User: How does a minibinder grip a site where greasy, aromatic side chains lie among charged ones, spread over both strands and helices? My target is a thiol:disulfide interchange protein from Planctomycetota.

Target sequence: MLRFAALMIFAFLDGSSSTAPAVTSSKEQPLPYEVAYKKAQDEKKPLVVLVGADWCAACKSMKSNTIVPMSQSGQLKEVIYTQVDKDAQPELASQVMQGNTLPQIVVFCQDDKGWKRFSLTGMQTERRVKELIGKAIEILPKRR

Starting binder: QITAEELKAYAKSYQRKTRKIIKKGADGEPPYTIYEEEVYPKKNALPEIPLPELALLLAKLKKQ

A model of the two together, with the target as the first chain:
């Protein structure tokens, strides 16, 4: 008795849903932390981490009022950006953070002497984050 | 995988120094603080683990 399994066929109808596109910026997701740090190391760029949590209204405000505008204006092009959710990855958040205040921006960078970590705790403006990123870029080893 | 014993040996071979940098805000903004951490090898230090990798390794160790 021979039986060769038939294949399952996926019948799909297209999604004819052409609806009006929602004008939102929520579709893009930052790289996962592990991917981000490897990329930052390979490209020799600072790694910028936003530590937050879903229950944290200030964290949501920082994403929408600081991070998104900086991304849209090209201010994050010279860094690798990632996010860590304190509830989803509590052990990683605890190792990355300085203290317990959310939201928190943490910047890892390497100069010619080794690794450094800079932290800004609490809600932060675009100007302050930009200044910290600029500092981190300035201390990177220069190529000649 | 790194073990707790290996991590203890690594920690003994490095010194960490954290300092506060107080920044004065521009145009009426209040002062704010940047925390800076630098990591320095001691004599005969083990090879450095990049800080963002170390954070992940420590997080994975705690999950076990």
């Amino acid at each position: 008795m021979l039986r060769f399994a038939a294949l399952m066929i996926f019948a799909f109808l297209d999604g004819s849903s052409s609806t009006a596109p929602a004008v939102t910026s929520s579709k893009e997701q930052p790289l996962p932390y592990e991917v981000a740090y490897k990329k930052a190391q390979d490209e020799k760029k600072p790694l910028v981490v936003l530590v937050g949590a879903d229950w944290c209204a200030a964290c949501k405000s920082m994403k929408s009022n600081t991070i998104v505008p900086m991304s849209q204006s090209g201010q994050l092009k010279e860094v690798i950006y990632t996010q860590v959710d304190k509830d989803a990855q509590p052990e990683l958040a605890s190792q990355v953070m300085q203290g317990n205040t959310l939201p928190q921006i943490v910047v890892f960078c390497q100069d010619d002497k080794g690794w450094k970590r800079f932290s800004l705790t609490g809600m932060q403006t675009e100007r302050r984050v930009k200044e910290l990123i600029g500092k981190a870029i300035e201390i990177l080893p220069k190529r000649r | 995988q790194i073990t707790a014993e290996e991590l203890k040996a690594y920690a003994k071979s490095y010194q960490r120094k954290t300092r506060k940098i107080i920044k004065k805000g521009a145009d009426g903004e209040p002062p704010y603080t940047i925390y800076e951490e630098e990591v320095y090898p001691k004599k005969n230090a083990l090879p450095e683990i990049p800080l963002p990798e170390l954070a992940l390794l420590l997080a994975k160790l705690k999950k076990q």

Model: It has to cover the nonpolar patches while giving the charges and backbone groups suitable partners. All structures and binding outcomes here are computed predictions, not measurements.

User: I'm planning to introduce E38->Q into the binder. What happens to binding?

Model: Predicted binding decreases, so the starting design remains the baseline. E38, on the binder's second strand, forms a salt bridge with target K116. Glutamine hydrogen-bonds to that lysine and to the target's W115 backbone, but neutral bonds apparently don't replace the charge pair. Binder E48 also loses its bond to that backbone.

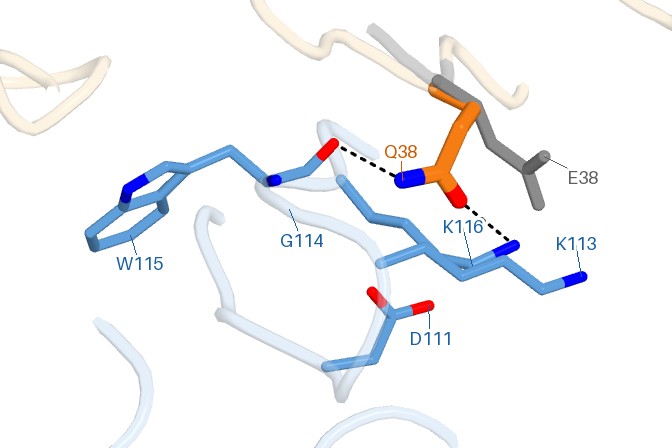
E38->Q beside target W115 and K116, with the old side chain gray, the new one orange and target residues blue. The close-ups each come from a single predicted structure, whose polar contacts are dashed; the description keeps to bonds found in a majority of the models.

User: Would swapping the baseline for the I34->V mutant improve our hit?

Model: No, it's predicted to be a lateral change, and isoleucine stays. From the same strand, I34 rests against target F118, L120 and L132. The shorter valine reaches only F118, which suggests that full coverage of this nonpolar patch is dispensable.

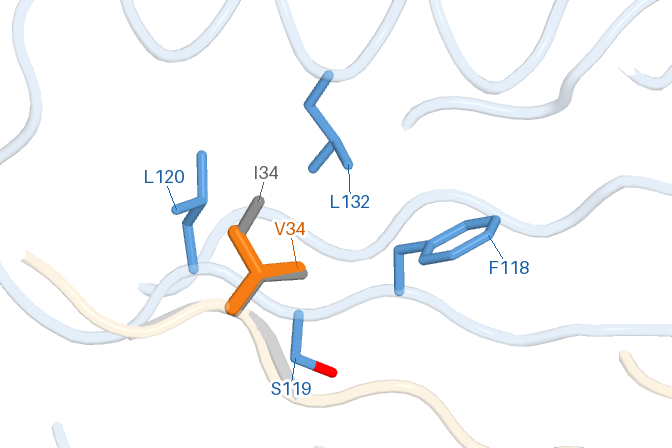
I34->V with target F118, L120 and L132.

User: Tell me whether E48->W affects binding.

Model: It seems to: modelled binding weakens. E48 sits in a binder loop and hydrogen-bonds to the backbone of target W115. Tryptophan lies against target G114 and W115 without making that bond, so the added surface may be a poor trade for the polar contact.

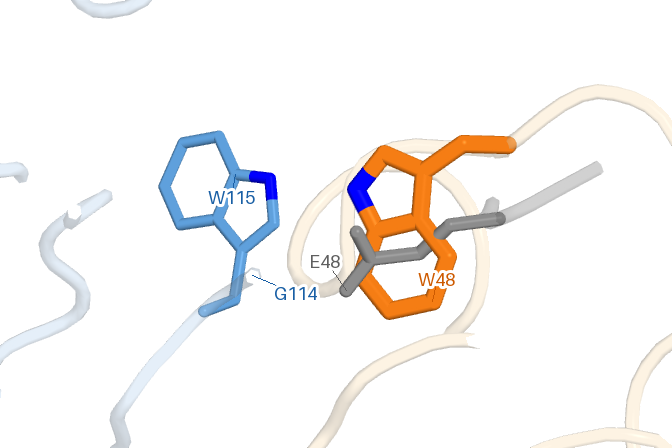
E48->W next to target G114 and W115.

User: What happens to binding if I introduce L58->N?

Model: Predicted binding stays put, as does the baseline. Position 58, on the binder's second helix, touches target Q95 with either leucine or asparagine. That partner is polar, which may be why an amide is tolerated.

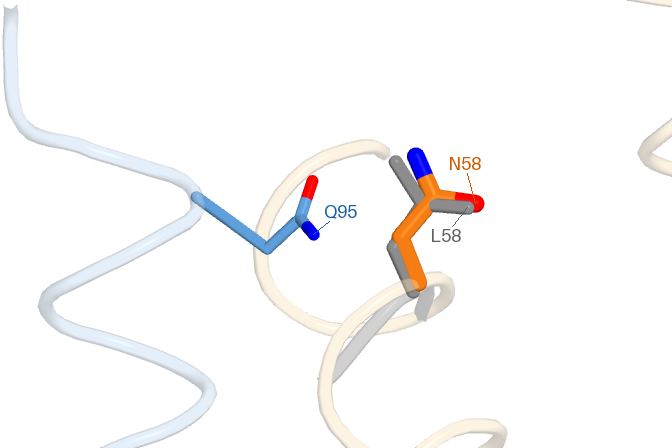
L58->N beside target Q95.

User: Would the K63->V mutant be an improvement on the baseline?

Model: No, the prediction is a sideways move, so it isn't kept. Near the end of that helix, both lysine and valine lean on target E91. The lysine has no salt bridge there, so its charge probably contributes little.

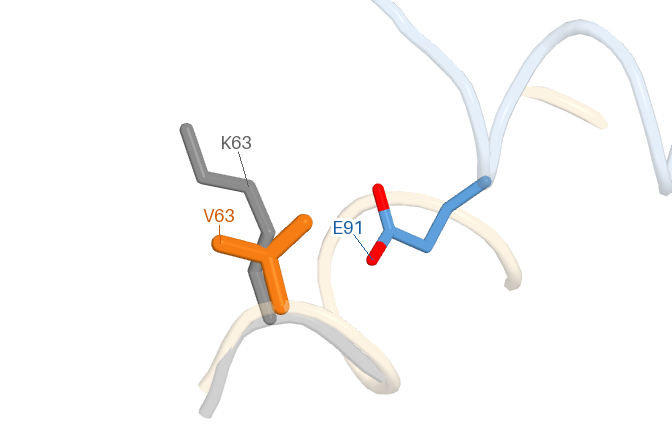
K63->V beside target E91.

User: Does L51->F affect how the binder holds the target?

Model: It seems to: predicted binding weakens sharply. L51, early in the second helix, nestles against target F108, W115 and K116. Phenylalanine keeps the aromatic neighbors but loses K116, and binder E48 loses its bond to the target backbone. The rigid ring may be too bulky for a spot that accommodates leucine.

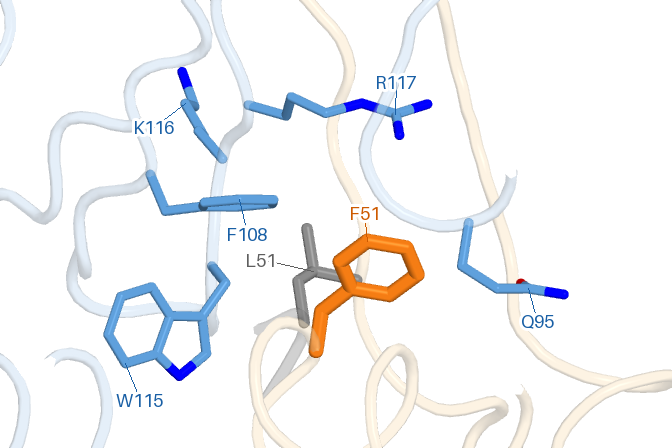
L51->F among target F108, W115 and K116.

User: I'm planning on E37->D. What happens to binding?

Model: Computed binding drops steeply. Both acids, on the binder's second strand, lie against target R117, form a salt bridge with it and share a backbone hydrogen bond with it. The contacts don't explain the loss, though the shorter aspartate might make the pairing less comfortable.

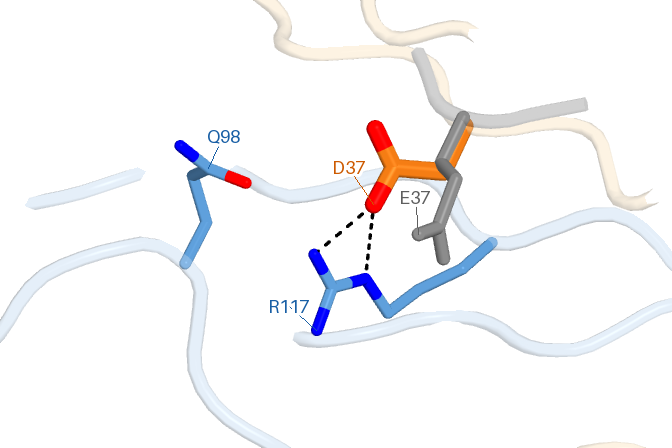
E37->D with target Q98 and R117.

User: Would trading the baseline for L58->I improve our hit?

Model: Yes, it's a predicted improvement, and this mutant becomes the baseline. Isoleucine touches target Q95 just as leucine does, so the local contact doesn't explain the gain. Elsewhere, binder E29 adds a salt bridge to target R127, and binder E48 moves its hydrogen bond from the target's W115 backbone to Q110. The branched side chain may subtly reseat the binder.

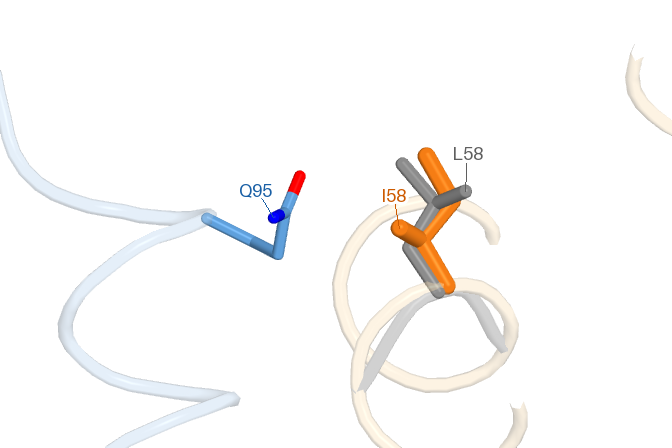
L58->I beside target Q95.

User: Tell me whether Y35->N affects binding.

Model: It appears to: modelled binding is much weaker. On the binder's second strand, Y35 lies across target Q98 and T121 while its backbone pairs with target S119. Asparagine keeps the pairing and adds a hydrogen bond to S119, but gives up both packing partners, which likely matter more.

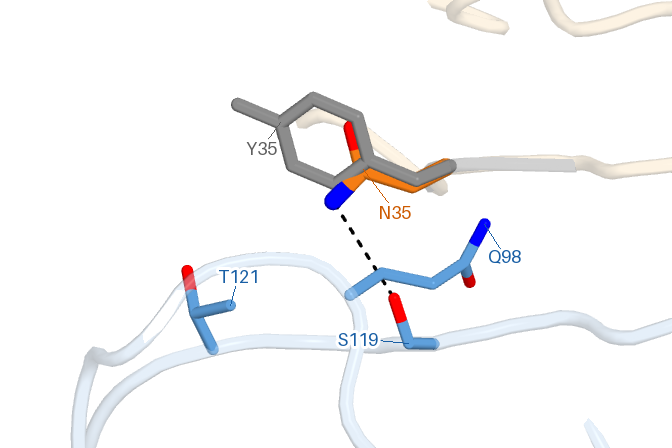
Y35->N with target Q98, S119 and T121.

User: Suppose I introduce P50->E. What happens to binding?

Model: It's predicted to fall a long way. This loop proline rests on target Q41 and W115. Glutamate keeps both and even hydrogen-bonds to W115, but binder E48 loses its hold on target Q110 and W115, and binder R16 ends up near the like-charged target R117. Proline's rigidity probably helps organize the loop.

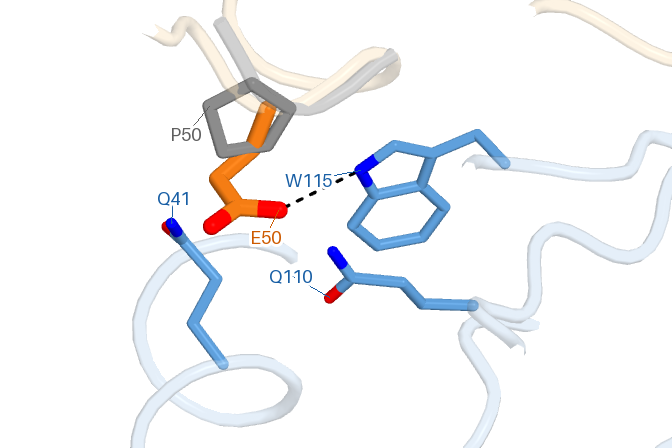
P50->E with target Q41, Q110 and W115.

User: Would switching to the K62->L mutant improve our hit?

Model: No, it's a large predicted setback. In the baseline, this helix lysine only grazes target E91 and Q95. Leucine sits more firmly against E91, while binder E48 loses its bond to target Q110 and binder R16 approaches target R117. A positive charge may suit the acidic E91 better than a greasy group does, even without close contact.

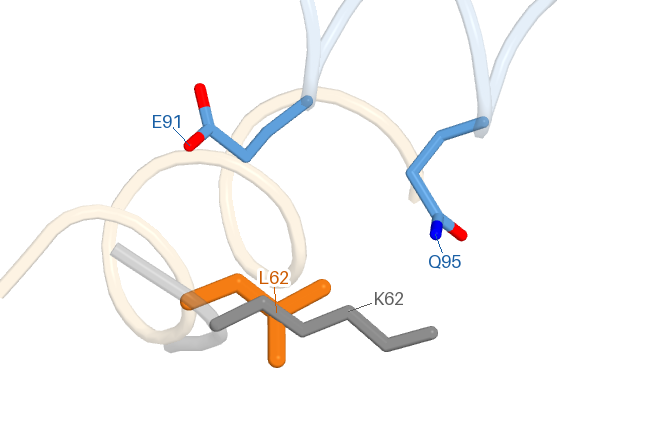
K62->L near target E91 and Q95.

User: Does A59->M make a difference to binding?

Model: It seems to: computed binding weakens greatly. A59 tucks the binder's helix against target E91 and L92. Methionine touches the same pair, and binder K62 gains a salt bridge to E91, but binder V39 loses its backbone bond to target W115 and binder E48 lets go of target Q110 and W115. The extra bulk may lever the binder out of position.

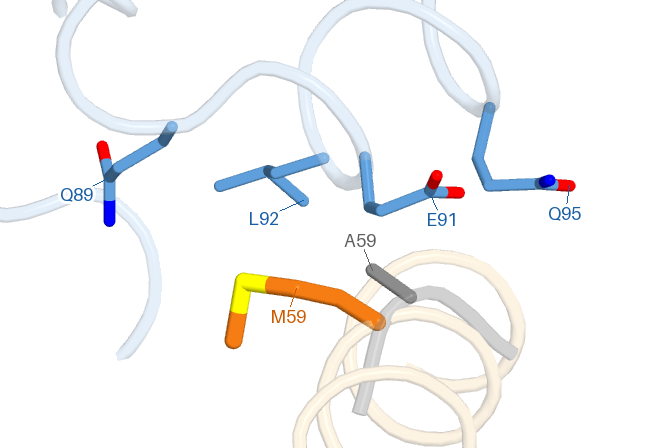
A59->M with target E91, L92 and Q95.

User: I'm planning to try Y35->T. What happens to binding?

Model: Predicted binding holds steady, and the baseline keeps tyrosine. Threonine loses target T121 but retains the contact with target Q98 and the backbone bond to target S119. Set against asparagine, this suggests the ring is optional if the residue still reaches Q98 or favors a strand, as threonine does.

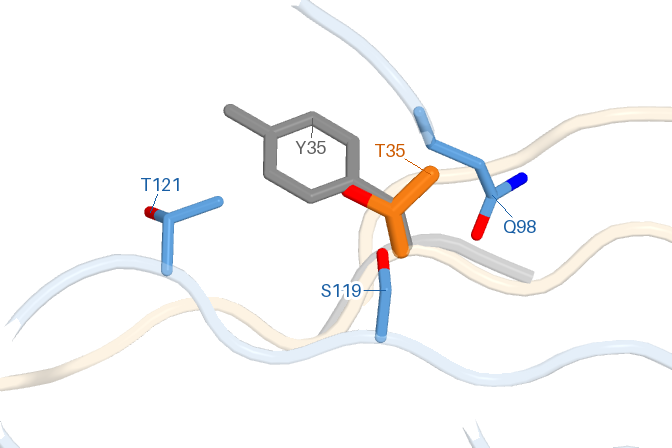
Y35->T with target Q98, S119 and T121.

User: Would K62->M do better than the baseline?

Model: No, it's predicted to be a setback. Methionine settles onto target E91 and Q95, which lysine merely brushes. As with leucine, closer contact doesn't help, pointing again to a role for the positive charge.

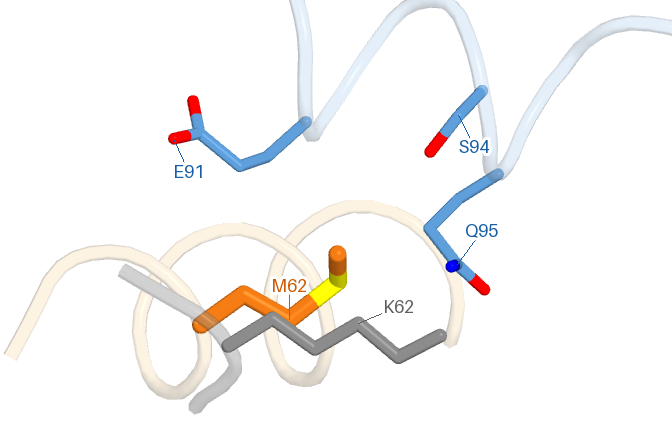
K62->M near target E91, S94 and Q95.

User: Tell me whether A59->I affects binding.

Model: It seems to: modelled binding is far weaker. Isoleucine still meets target E91 and L92, but binder L56 comes off L92 and binder K63 comes off E91. Binder R16 also nears target R117. With both larger residues faring badly, this helix position appears to have little spare room.

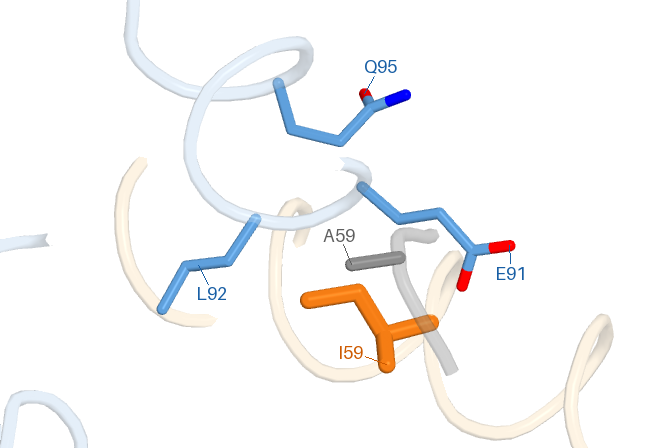
A59->I with target E91, L92 and Q95.

User: What happens to binding with L56->I?

Model: It's expected to decrease. In the baseline's second helix, L56 spans target E34, Y37 and L92. Isoleucine keeps E34 and picks up target Y33 but loses the other two, and the backbone bond between binder V39 and target W115 goes too. Branching nearer the backbone seems a poorer fit here, unlike at binder position 58.

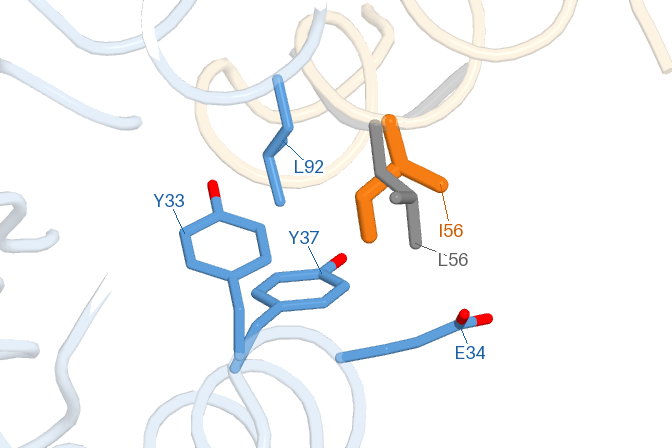
L56->I among target Y33, E34, Y37 and L92.

User: Would replacing the baseline with the E48->Y mutant improve our hit?

Model: No, the prediction is a major setback. The loop glutamate now hydrogen-bonds to target Q110 and touches target W115. Tyrosine lies on target G114 and W115 and bonds to the W115 backbone, but drops Q110. Since tryptophan also fares poorly, a hydrogen bond alone seems insufficient, and glutamate's charge or slimmer shape may be what counts.

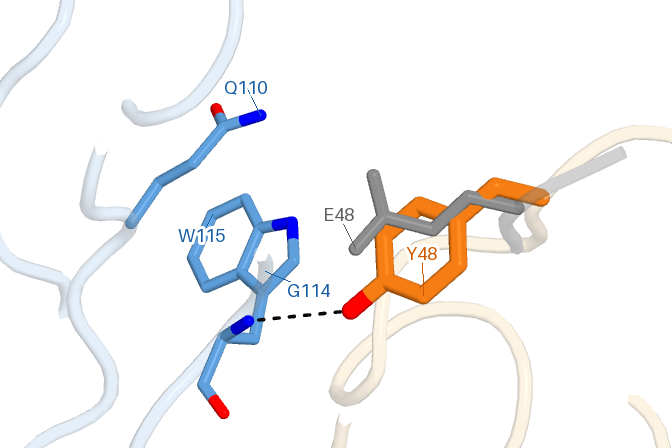
E48->Y with target Q110, G114 and W115.

User: Does E53->L affect how the binder binds?

Model: It seems to: predicted binding improves, so the edit joins L58->I in the baseline. Both residues reach from the second helix to target Y37, but leucine plausibly suits an aromatic ring better than a carboxylate does. Binder Y40 also gains a hydrogen bond to target D111 and contact with target K113, although binder K60 loses a salt bridge to target E34.

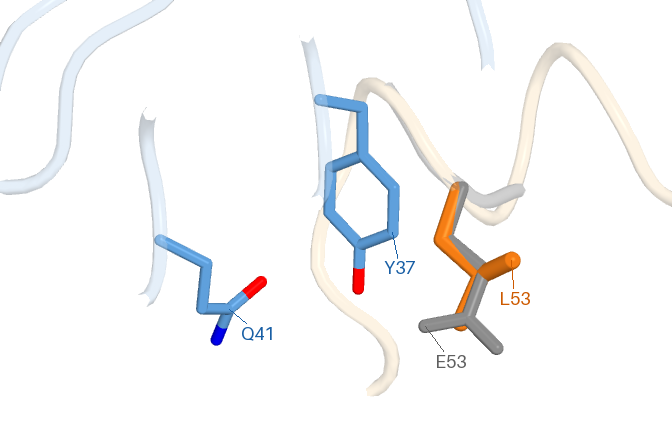
E53->L beside target Y37 and Q41.

User: I'm planning to introduce I34->Y. What happens to binding?

Model: Computed binding decreases, so isoleucine stays. Tyrosine adds target L120 to the baseline's contacts with F118 and L132, and binder T33 pairs with target T121. However, binder Y32, E36 and Y40 lose polar links to target E131, K116 and D111, respectively. Fitting the ring may shift the strand at its neighbors' expense.

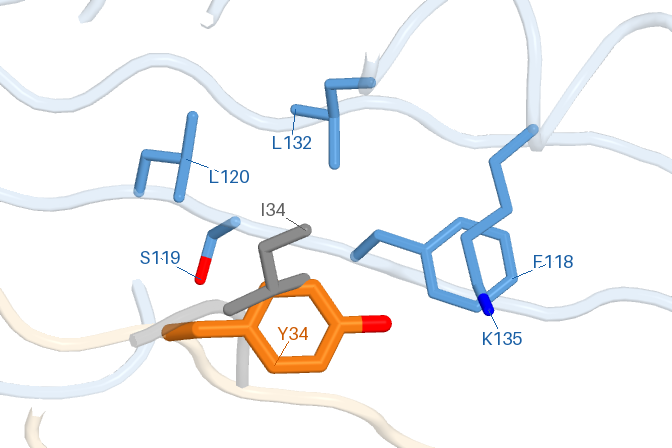
I34->Y with target F118, L120 and L132.

User: Which design comes out best overall?

Model: The one carrying E53->L/L58->I. It's predicted to bind far better than the starting design, and its interface is modelled with confidence.

Final binder: QITAEELKAYAKSYQRKTRKIIKKGADGEPPYTIYEEEVYPKKNALPEIPLPLLALLIAKLKKQ

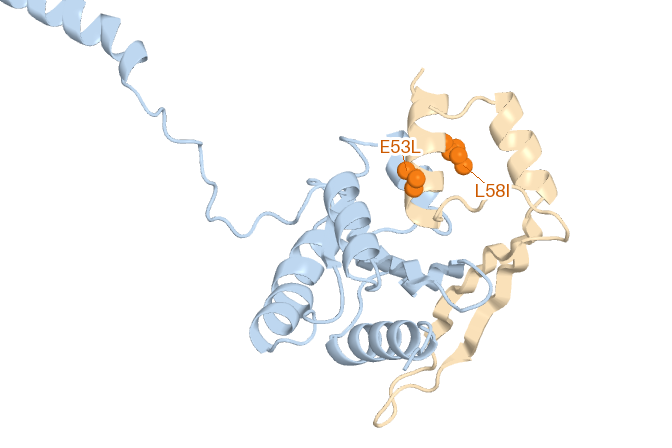
The final complex, with the target pale blue, the binder pale orange and the E53->L/L58->I side chains as orange spheres.

User: So what does this target want from a binder?

Model: The predictions favor a strand and a helix working together. The strand pairs its backbone with target S119, R117 and W115 through binder Y35, E37 and V39. Binder glutamates meet the target's basic residues: E36 and E38 at K116, E37 at R117, and the loop's E29 at R127 and R128. Binder position 34 does best with isoleucine or valine against target F118, and 35 with tyrosine or threonine against target Q98.

In the binder's loop and helix, they favor glutamate at 48, proline at 50 and leucine at 51 around target W115, with the unedited binder P52 among the target's aromatic rings. Further along the binder, they favor leucine at 53 and 56, isoleucine at 58, a small alanine at 59 and lysine at 62, while 63 accepts lysine or valine.

The predictions argue against shortening the binder's E37, neutralizing E38 or K62, placing aromatic rings at 34, 48 or 51, and enlarging A59. They also disfavor asparagine at 35, glutamate at 50 and isoleucine at 56. Extra contact at one position often comes with lost bonds elsewhere, so judge each edit across the whole interface.